Designing a minibinder against an Ig-like domain of rat MuSK

The binder covered a patch of β-strands and adjoining loops on an Ig-like domain of rat muscle, skeletal receptor tyrosine protein kinase (MuSK). The patch was rich in threonine and isoleucine, with a glycine-containing loop at one edge and a phenylalanine at another.

Target sequence: ARILRAPESHNVTFGSFVTLRCTAIGMPVPTISWIENGNAVSSGSIQENVKDRVIDSRLQLFITKPGLYTCIATNKHGEKFSTAKAAATVS

Starting binder, 65 residues: SQEFINRIMDVMERALERLERKGKLTRKTAVRVGSRIIRRGMEEGTVEAAEEAAEEAVEEAEAEN

Computed backbone of the complex, before any changes:
Amino acid sequence: ARILRAPESHNVTFGSFVTLRCTAIGMPVPTISWIENGNAVSSGSIQENVKDRVIDSRLQLFITKPGLYTCIATNKHGEKFSTAKAAATVS
Amino acid sequence: SQEFINRIMDVMERALERLERKGKLTRKTAVRVGSRIIRRGMEEGTVEAAEEAAEEAVEEAEAEN
């Protein structure tokens, strides 16, 4: 699994609505998991789209405090993994 | 700082690579081990805490079947 697009860091005001995006490719298509400040993110905040061997995952958030967001792409057969990170800061 | 966060991420990546090499890397173990490492490093504010968490979490994952 290889990340094609890593999420971007944001500096936003309190309560801003932000969408973090992570795109990965693999054979078979990878799965994407999100970690927020060391906690797994529930699927309810995540929108995914799969086309060919690419998965596009979007994490939708209201930013009320600084946070570190990690995207982990894993292949279903354990072939490889890739990680990427983004920070959300509040000014 | 970005340097501190990058070092935490390096610790996590190395831990996941160890699990991959031993055939223990799954979506669940990647998330569990990764989140524990990040949480411990951020809570304590040190790379050493992340490294300790990585050793503990990898040992636990390696002991599972």
């Amino acid at each position: 699994a290889r990340i094609l697009r890593a999420p971007e860091s944001h500096n936003v005001t309190f309560g801003s609505f932000v969408t973090l995006r992570c795109t990965a490719i693999g054979m078979p298509v990878p799965t994407i998991s999100w970690i927020e400040n060391g906690n797994a993110v529930s699927s309810g905040s995540i929108q995914e789209n799969v086309k060919d061997r690419v998965i596009d995952s979007r994490l939708q958030l209201f930013i009320t405090k600084p946070g570190l967001y990690t995207c982990i792409a894993t292949n279903k057969h354990g072939e490889k993994f890739s990680t990427a990170k983004a920070a959300a800061t509040v000014s | 700082s970005q340097e501190f966060i990058n070092r935490i991420m390096d610790v996590m990546e190395r831990a996941l690579e160890r699990l991959e090499r031993k055939g223990k890397l799954t979506r669940k173990t990647a998330v569990r081990v990764g989140s524990r490492i990040i949480r411990r490093g951020m809570e304590e504010g040190t790379v050493e805490a992340a490294e300790e968490a990585a050793e503990e979490a990898v040992e636990e994952a390696e002991a599972e079947n």

The binder's first helix lay against the target's Phe81, Thr83 and Lys85, and its second helix covered the target's Ile35, Asn37 and Gly38. Both reached target residues Leu68 and Thr70. Nothing was measured at the bench: the structures were predicted, and every effect was judged by computation. Each round tested substitutions in the current lead, meaning the best binder up to that point.

Round 1. Alanine went in place of Ser35, a second-helix residue that rested against the target's Ile35 and Gly38. The modelled interface improved, and this variant became the current lead. Ala35 kept both neighbours, although the binder's Glu20 lost a hydrogen bond to the backbone of target Lys80. A methyl group probably suited this snug, mostly nonpolar spot better than a hydroxyl, which is costly to bury without a partner.

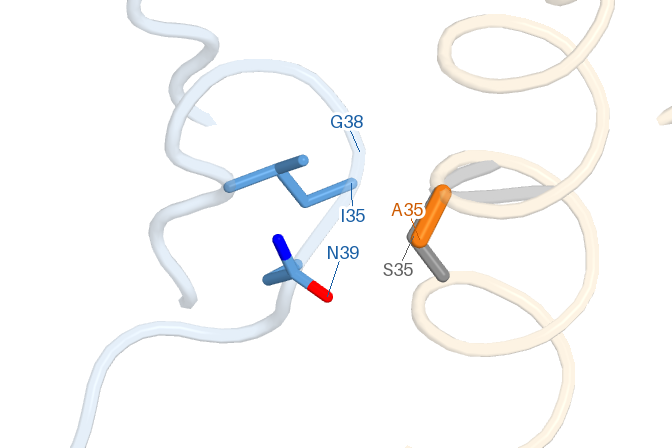
Alanine in place of Ser35 beside target Ile35, Gly38 and Asn39, with the old side chain in gray, the new one in orange and the target's residues in blue. Only one of the repeated predictions is pictured each time, with dashes for its possible hydrogen bonds; only those that persist from model to model count as bonds in the text.

Round 2. This round combined asparagine in place of Asp10, methionine in place of Glu20 and valine in place of Arg27. On the first helix, Asp10 had no lasting contact with the target, while Glu20 lay against its Glu79 and Phe81. Arg27, on the second helix, grazed target Thr31, Ser33 and Thr74. Predicted affinity rose, and all three substitutions were carried forward. Asn10 stayed clear of the target, Met20 kept the glutamate's neighbours, and Val27 settled against target Thr31 and Thr74. Methionine may have relieved repulsion from Glu79 while offering Phe81 a greasier partner, but the gain could not be assigned to one substitution.

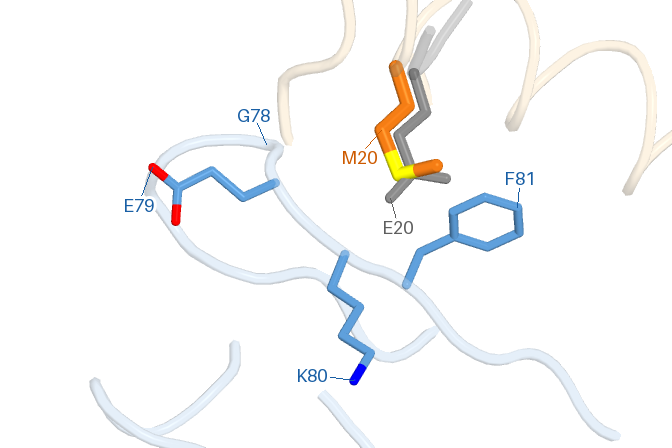
Methionine in place of Glu20, with target Gly78, Glu79, Lys80 and Phe81.

Round 3. The first helix received tyrosine in place of Met9, tyrosine in place of Leu16 and arginine in place of Met20. Met9 had touched the target's Thr70 and Lys85, Leu16 its Phe81, and Met20 its Glu79 and Phe81. Predicted affinity fell steeply, so the current lead stood. The variant could not be placed reliably on the target, leaving no new contacts to interpret. Two bulky rings and a charge may have been too much for a closely fitted nonpolar face.

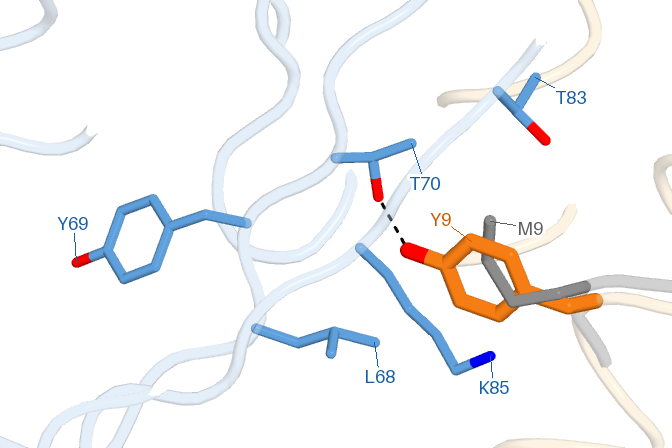
Tyrosine in place of Met9, shown with target Leu68, Thr70, Thr83 and Lys85.

Round 4. The second helix took isoleucine in place of Val27, lysine in place of Arg39 and tyrosine in place of Met42. Val27 had met the target's Thr31 and Thr74, Arg39 had hydrogen-bonded to its Gly38 backbone, and Met42 had touched its Asn37 and Leu68. The modelled interface deteriorated badly, and the variant was dropped. Ile27 retained only target Thr31, Lys39 touched Gly38 without the hydrogen bond, and Tyr42 retained only Leu68. Each position gave something up, so any of them could have contributed.

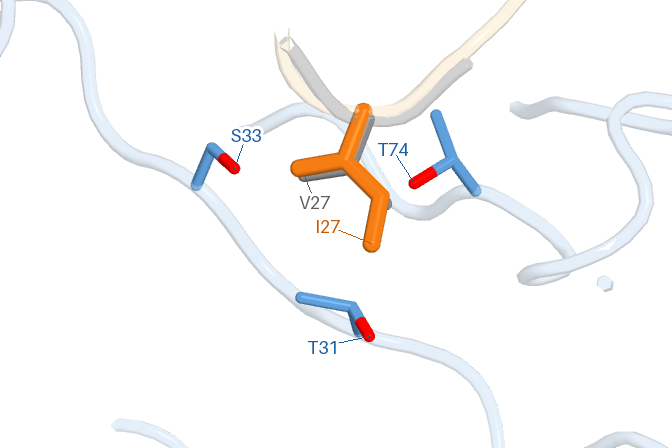
Isoleucine in place of Val27, near target Thr31, Ser33 and Thr74.

Round 5. Valine was tried in place of Gly34, a second-helix residue that just brushed the target's Ile35. The result was a large fall in predicted affinity, and glycine stayed. Val34 reached target Ile72, but the binder's Met9, Val31 and Ile38 lost touch with the target's Thr70, Ala40 and Ile35, respectively. The branched side chain probably acted as a wedge where glycine had let the helix lie close.

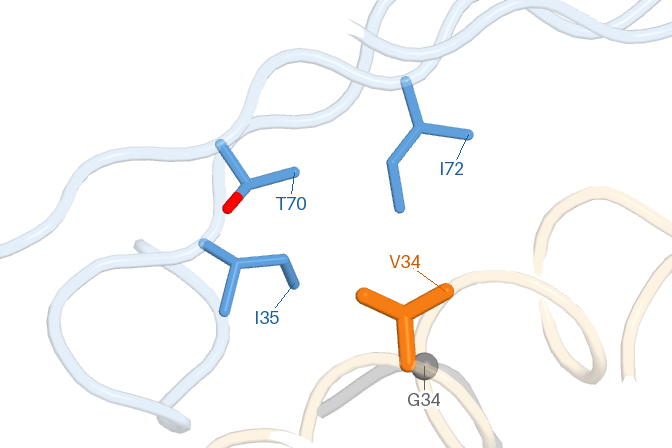
Valine in place of Gly34, with target Ile35, Thr70 and Ile72.

Round 6. Arginine in place of Met20 was combined with tyrosine in place of Val27 and tyrosine in place of Met42. Met20 had contacted the target's Glu79 and Phe81, Val27 its Thr31 and Thr74, and Met42 its Asn37 and Leu68. The modelled interface deteriorated severely, and nothing was kept. No dependable binding arrangement emerged to explain why. Arg20 and Tyr42 had each appeared in an earlier losing combination, which made them suspects, but neither was tested alone.

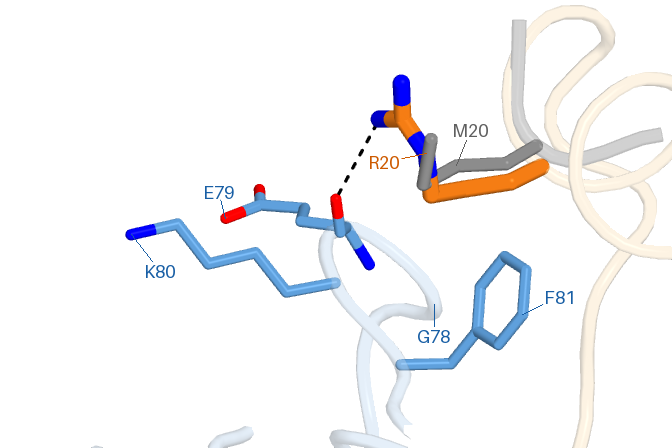
Arginine in place of Met20, shown with target Gly78, Glu79, Lys80 and Phe81.

Round 7. Serine went in place of Thr26, which sat in the loop between the first two helices and skimmed the target's Thr74. Predicted affinity was essentially unchanged, and the current lead kept its threonine. Ser26 made the same glancing contact, suggesting that the threonine's methyl group added little.

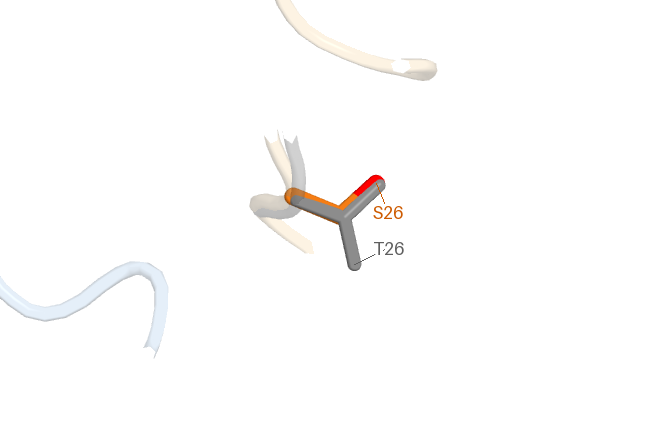
Serine in place of Thr26, with no target residue near enough to be drawn.

Round 8. The substitution was glutamine in place of Glu13, a first-helix residue hydrogen-bonded to the target's Thr83. Predicted affinity rose, making this the current lead. Gln13 preserved the hydrogen bond and also leaned on target Phe81. A neutral amide is easier to shield from water than a carboxylate, which may have let it lie nearer the ring.

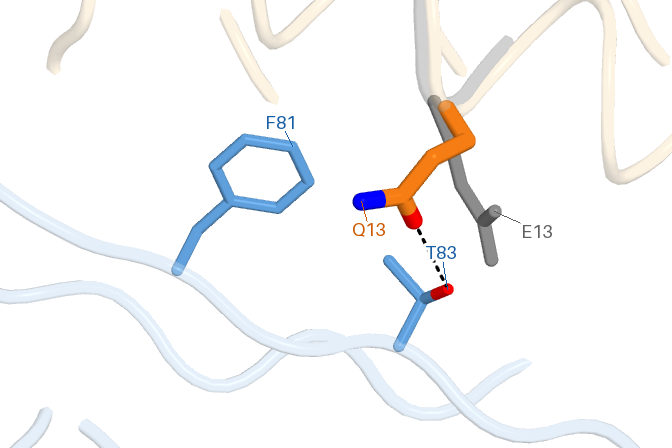
Glutamine in place of Glu13, beside target Phe81 and Thr83.

Round 9. Histidine was put in place of Ala35, whose methyl group sat against the target's Ile35 and Gly38. A sharp deterioration of the modelled interface followed, and alanine was retained. The prediction gave no trustworthy placement for the binder. Since both serine and alanine had fitted here, the likeliest explanation was that an imidazole ring needed more room than the target allowed.

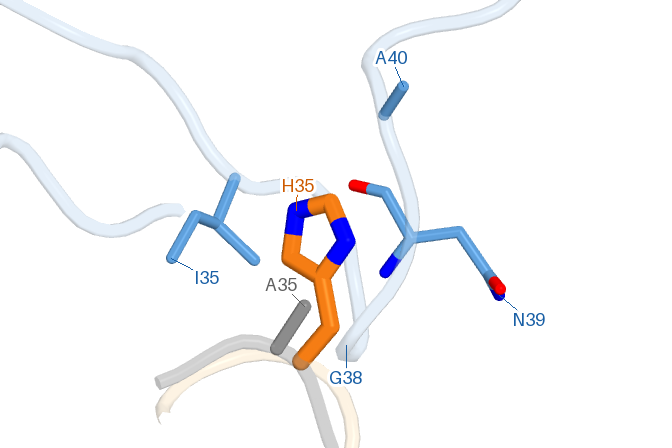
Histidine in place of Ala35, with target Ile35, Gly38, Asn39 and Ala40.

Round 10. Leucine went in place of Val31, which touched the target's Ala40 from the second helix. Predicted affinity fell, and valine stayed. Leu31 kept that contact and added target Ser33 and Ile35, so the contacts alone did not explain the loss. The longer side chain may have crowded the strand it reached.

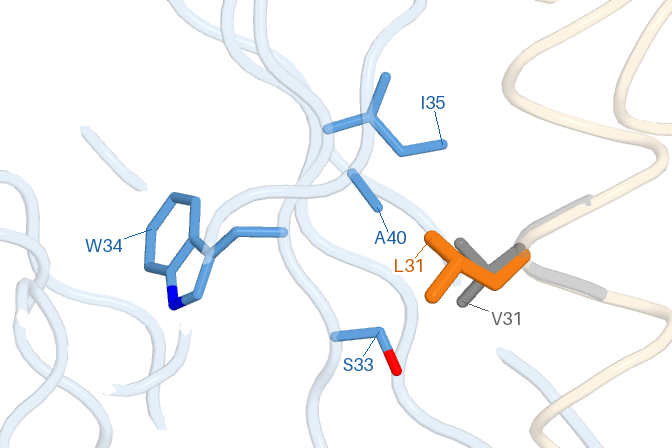
Leucine in place of Val31, near target Ser33, Trp34, Ile35 and Ala40.

Round 11. This round tested tryptophan in place of Glu17, one of the first-helix residues around the target's Phe81. The modelled interface deteriorated, and the substitution was discarded. Trp17 still touched Phe81, and the binder's Arg39 gained a hydrogen bond to target Asn39. However, the binder's Gln13 came away from Phe81 and its Leu25 from target Gly78. The large indole probably disturbed the side chains already gathered around the phenylalanine.

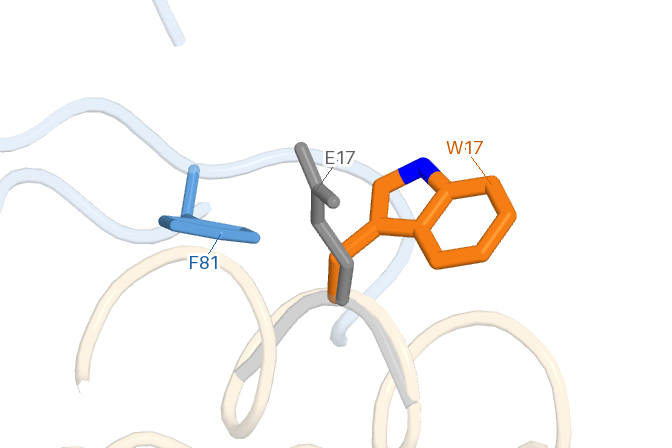
Tryptophan in place of Glu17, next to target Phe81.

Round 12. Valine was tried in place of Met9, which spanned the target's Thr70 and Lys85. Predicted affinity fell a long way, leaving the current lead as it was. Val9 touched only Lys85, while the binder's Met12 picked up a contact with Thr70. Valine was presumably too short to bridge the two strands, and its β-branching is also less favorable in a helix.

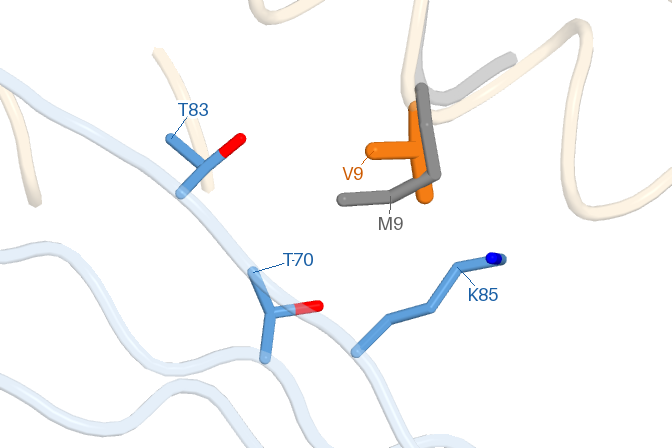
Valine in place of Met9, with target Thr70, Thr83 and Lys85.

Round 13. The second helix received valine in place of Ala35, histidine in place of Ile38 and tyrosine in place of Arg39. All three old residues had touched the target's Gly38, with Arg39 hydrogen-bonding to its backbone. Ala35 and Ile38 had also shared target Ile35, and Ile38 had reached target Thr70. The modelled interface deteriorated drastically, and the set was rejected. How this variant would sit on the target remained uncertain. Added bulk against the glycine loop, a polar ring at a nonpolar site and removal of the arginine were all plausible causes.

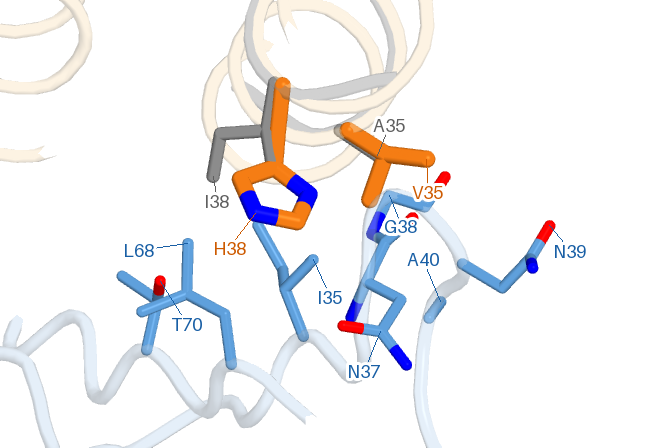
Histidine in place of Ile38 and valine in place of Ala35, overlaid on the earlier design's pose, with target Ile35, Asn37, Gly38, Leu68 and Thr70.

Round 14. Methionine went in place of Leu16, which pressed on the target's Phe81 from the first helix. Predicted affinity fell sharply, so leucine remained. Met16 still met the ring, but the binder's Gln13 lost its hydrogen bond to target Thr83, and its Met9 and Met20 parted from target Thr70 and Lys80, respectively. Losses spread along the helix suggested that leucine's compact, branched shape helped seat that whole face.

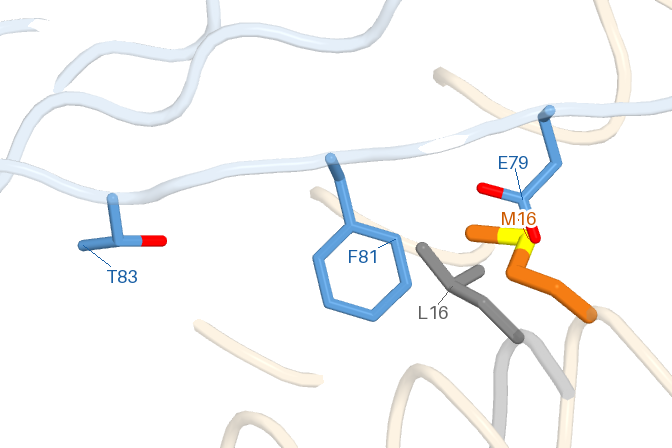
Methionine in place of Leu16, beside target Glu79, Phe81 and Thr83.

Round 15. Three starting residues returned: glutamate in place of Gln13, arginine in place of Val27 and serine in place of Ala35. In the current lead, Gln13 had touched target Phe81 and hydrogen-bonded to Thr83, Val27 had met target Thr31, and Ala35 had rested on target Ile35 and Gly38. Predicted affinity held about level, and the current lead was not replaced. Glu13 kept the hydrogen bond but left Phe81, Ser35 kept alanine's neighbours, and Arg27 hydrogen-bonded to the target's Ser33 and Ile32 backbone. Those new bonds may have offset the loss of two individually helpful substitutions, though the combined test could not establish that.

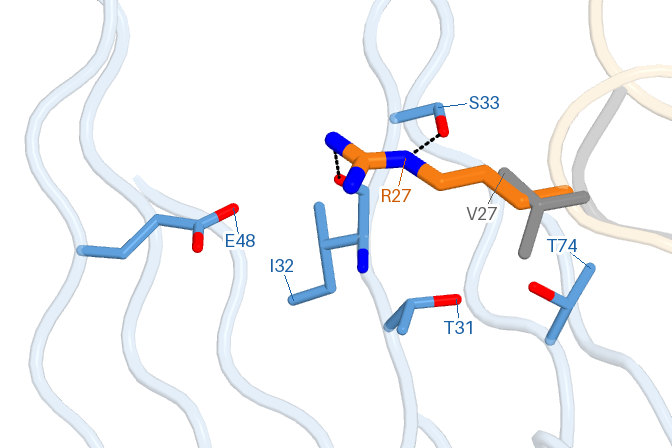
Arginine in place of Val27, with target Thr31, Ile32, Ser33, Glu48 and Thr74.

Round 16. Leucine was put in place of Met9, the first-helix residue lying across the target's Thr70 and Lys85. The modelled interface deteriorated greatly, and methionine was kept. Like valine before it, Leu9 touched only Lys85, and the binder's Ile38 also lost target Thr70. Because leucine is comfortable in helices, the two results together pointed to methionine's long, unbranched shape as the likely advantage.

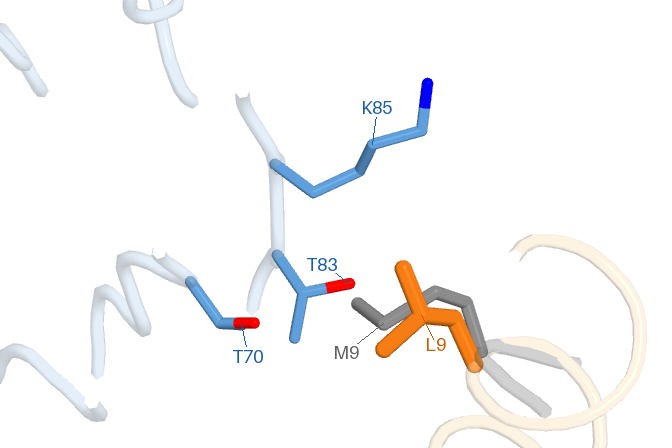
Leucine in place of Met9, near target Thr70, Thr83 and Lys85.

The best design overall came from round 8 and carried Asn10, Gln13, Met20, Val27 and Ala35. Its predicted affinity was far above that of the starting binder, and its interface was modelled with confidence.

Final sequence: SQEFINRIMNVMQRALERLMRKGKLTVKTAVRVGARIIRRGMEEGTVEAAEEAAEEAVEEAEAEN

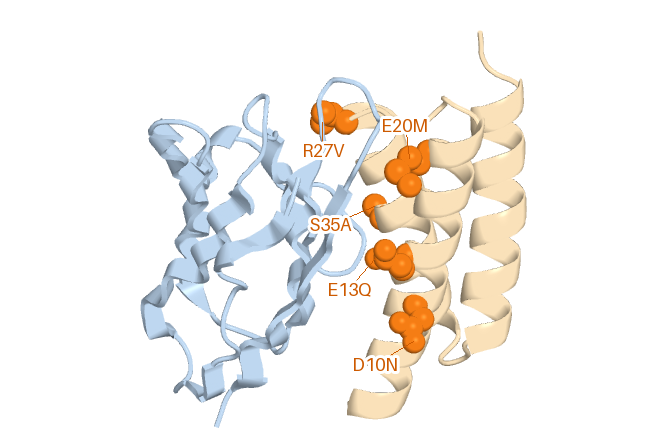
The whole final complex, with the target in pale blue, the binder in pale orange and the side chains that differ from the start as orange spheres.

On the binder's first helix, the predictions favored a long, flexible Met9 across the target's Thr70 and Lys85, a compact Leu16 on its Phe81, and a neutral Gln13 that both touched that ring and hydrogen-bonded to its Thr83. Nonpolar Met20 and Val27 arrived in a winning combination, but their separate contributions remained unknown, and arginine at binder position 27 also appeared workable. The binder's Ile5, Asn6, Met12 and loop residue Leu25 made further contacts but were never varied.

On the second helix, the predictions favored very small residues, Gly34 and Ala35, near the target's Ile35, and valine over leucine at binder position 31. Hydrophobic Ile38 and Met42 and the backbone-binding Arg39 completed the binder's cover of the target's glycine loop, although they were only ever changed in groups. The substitutions to avoid, by these predictions, were those that added bulk at binder positions 17, 31, 34 or 35, or reshaped Met9 or Leu16, where even swapping methionine and leucine carried a large computed cost.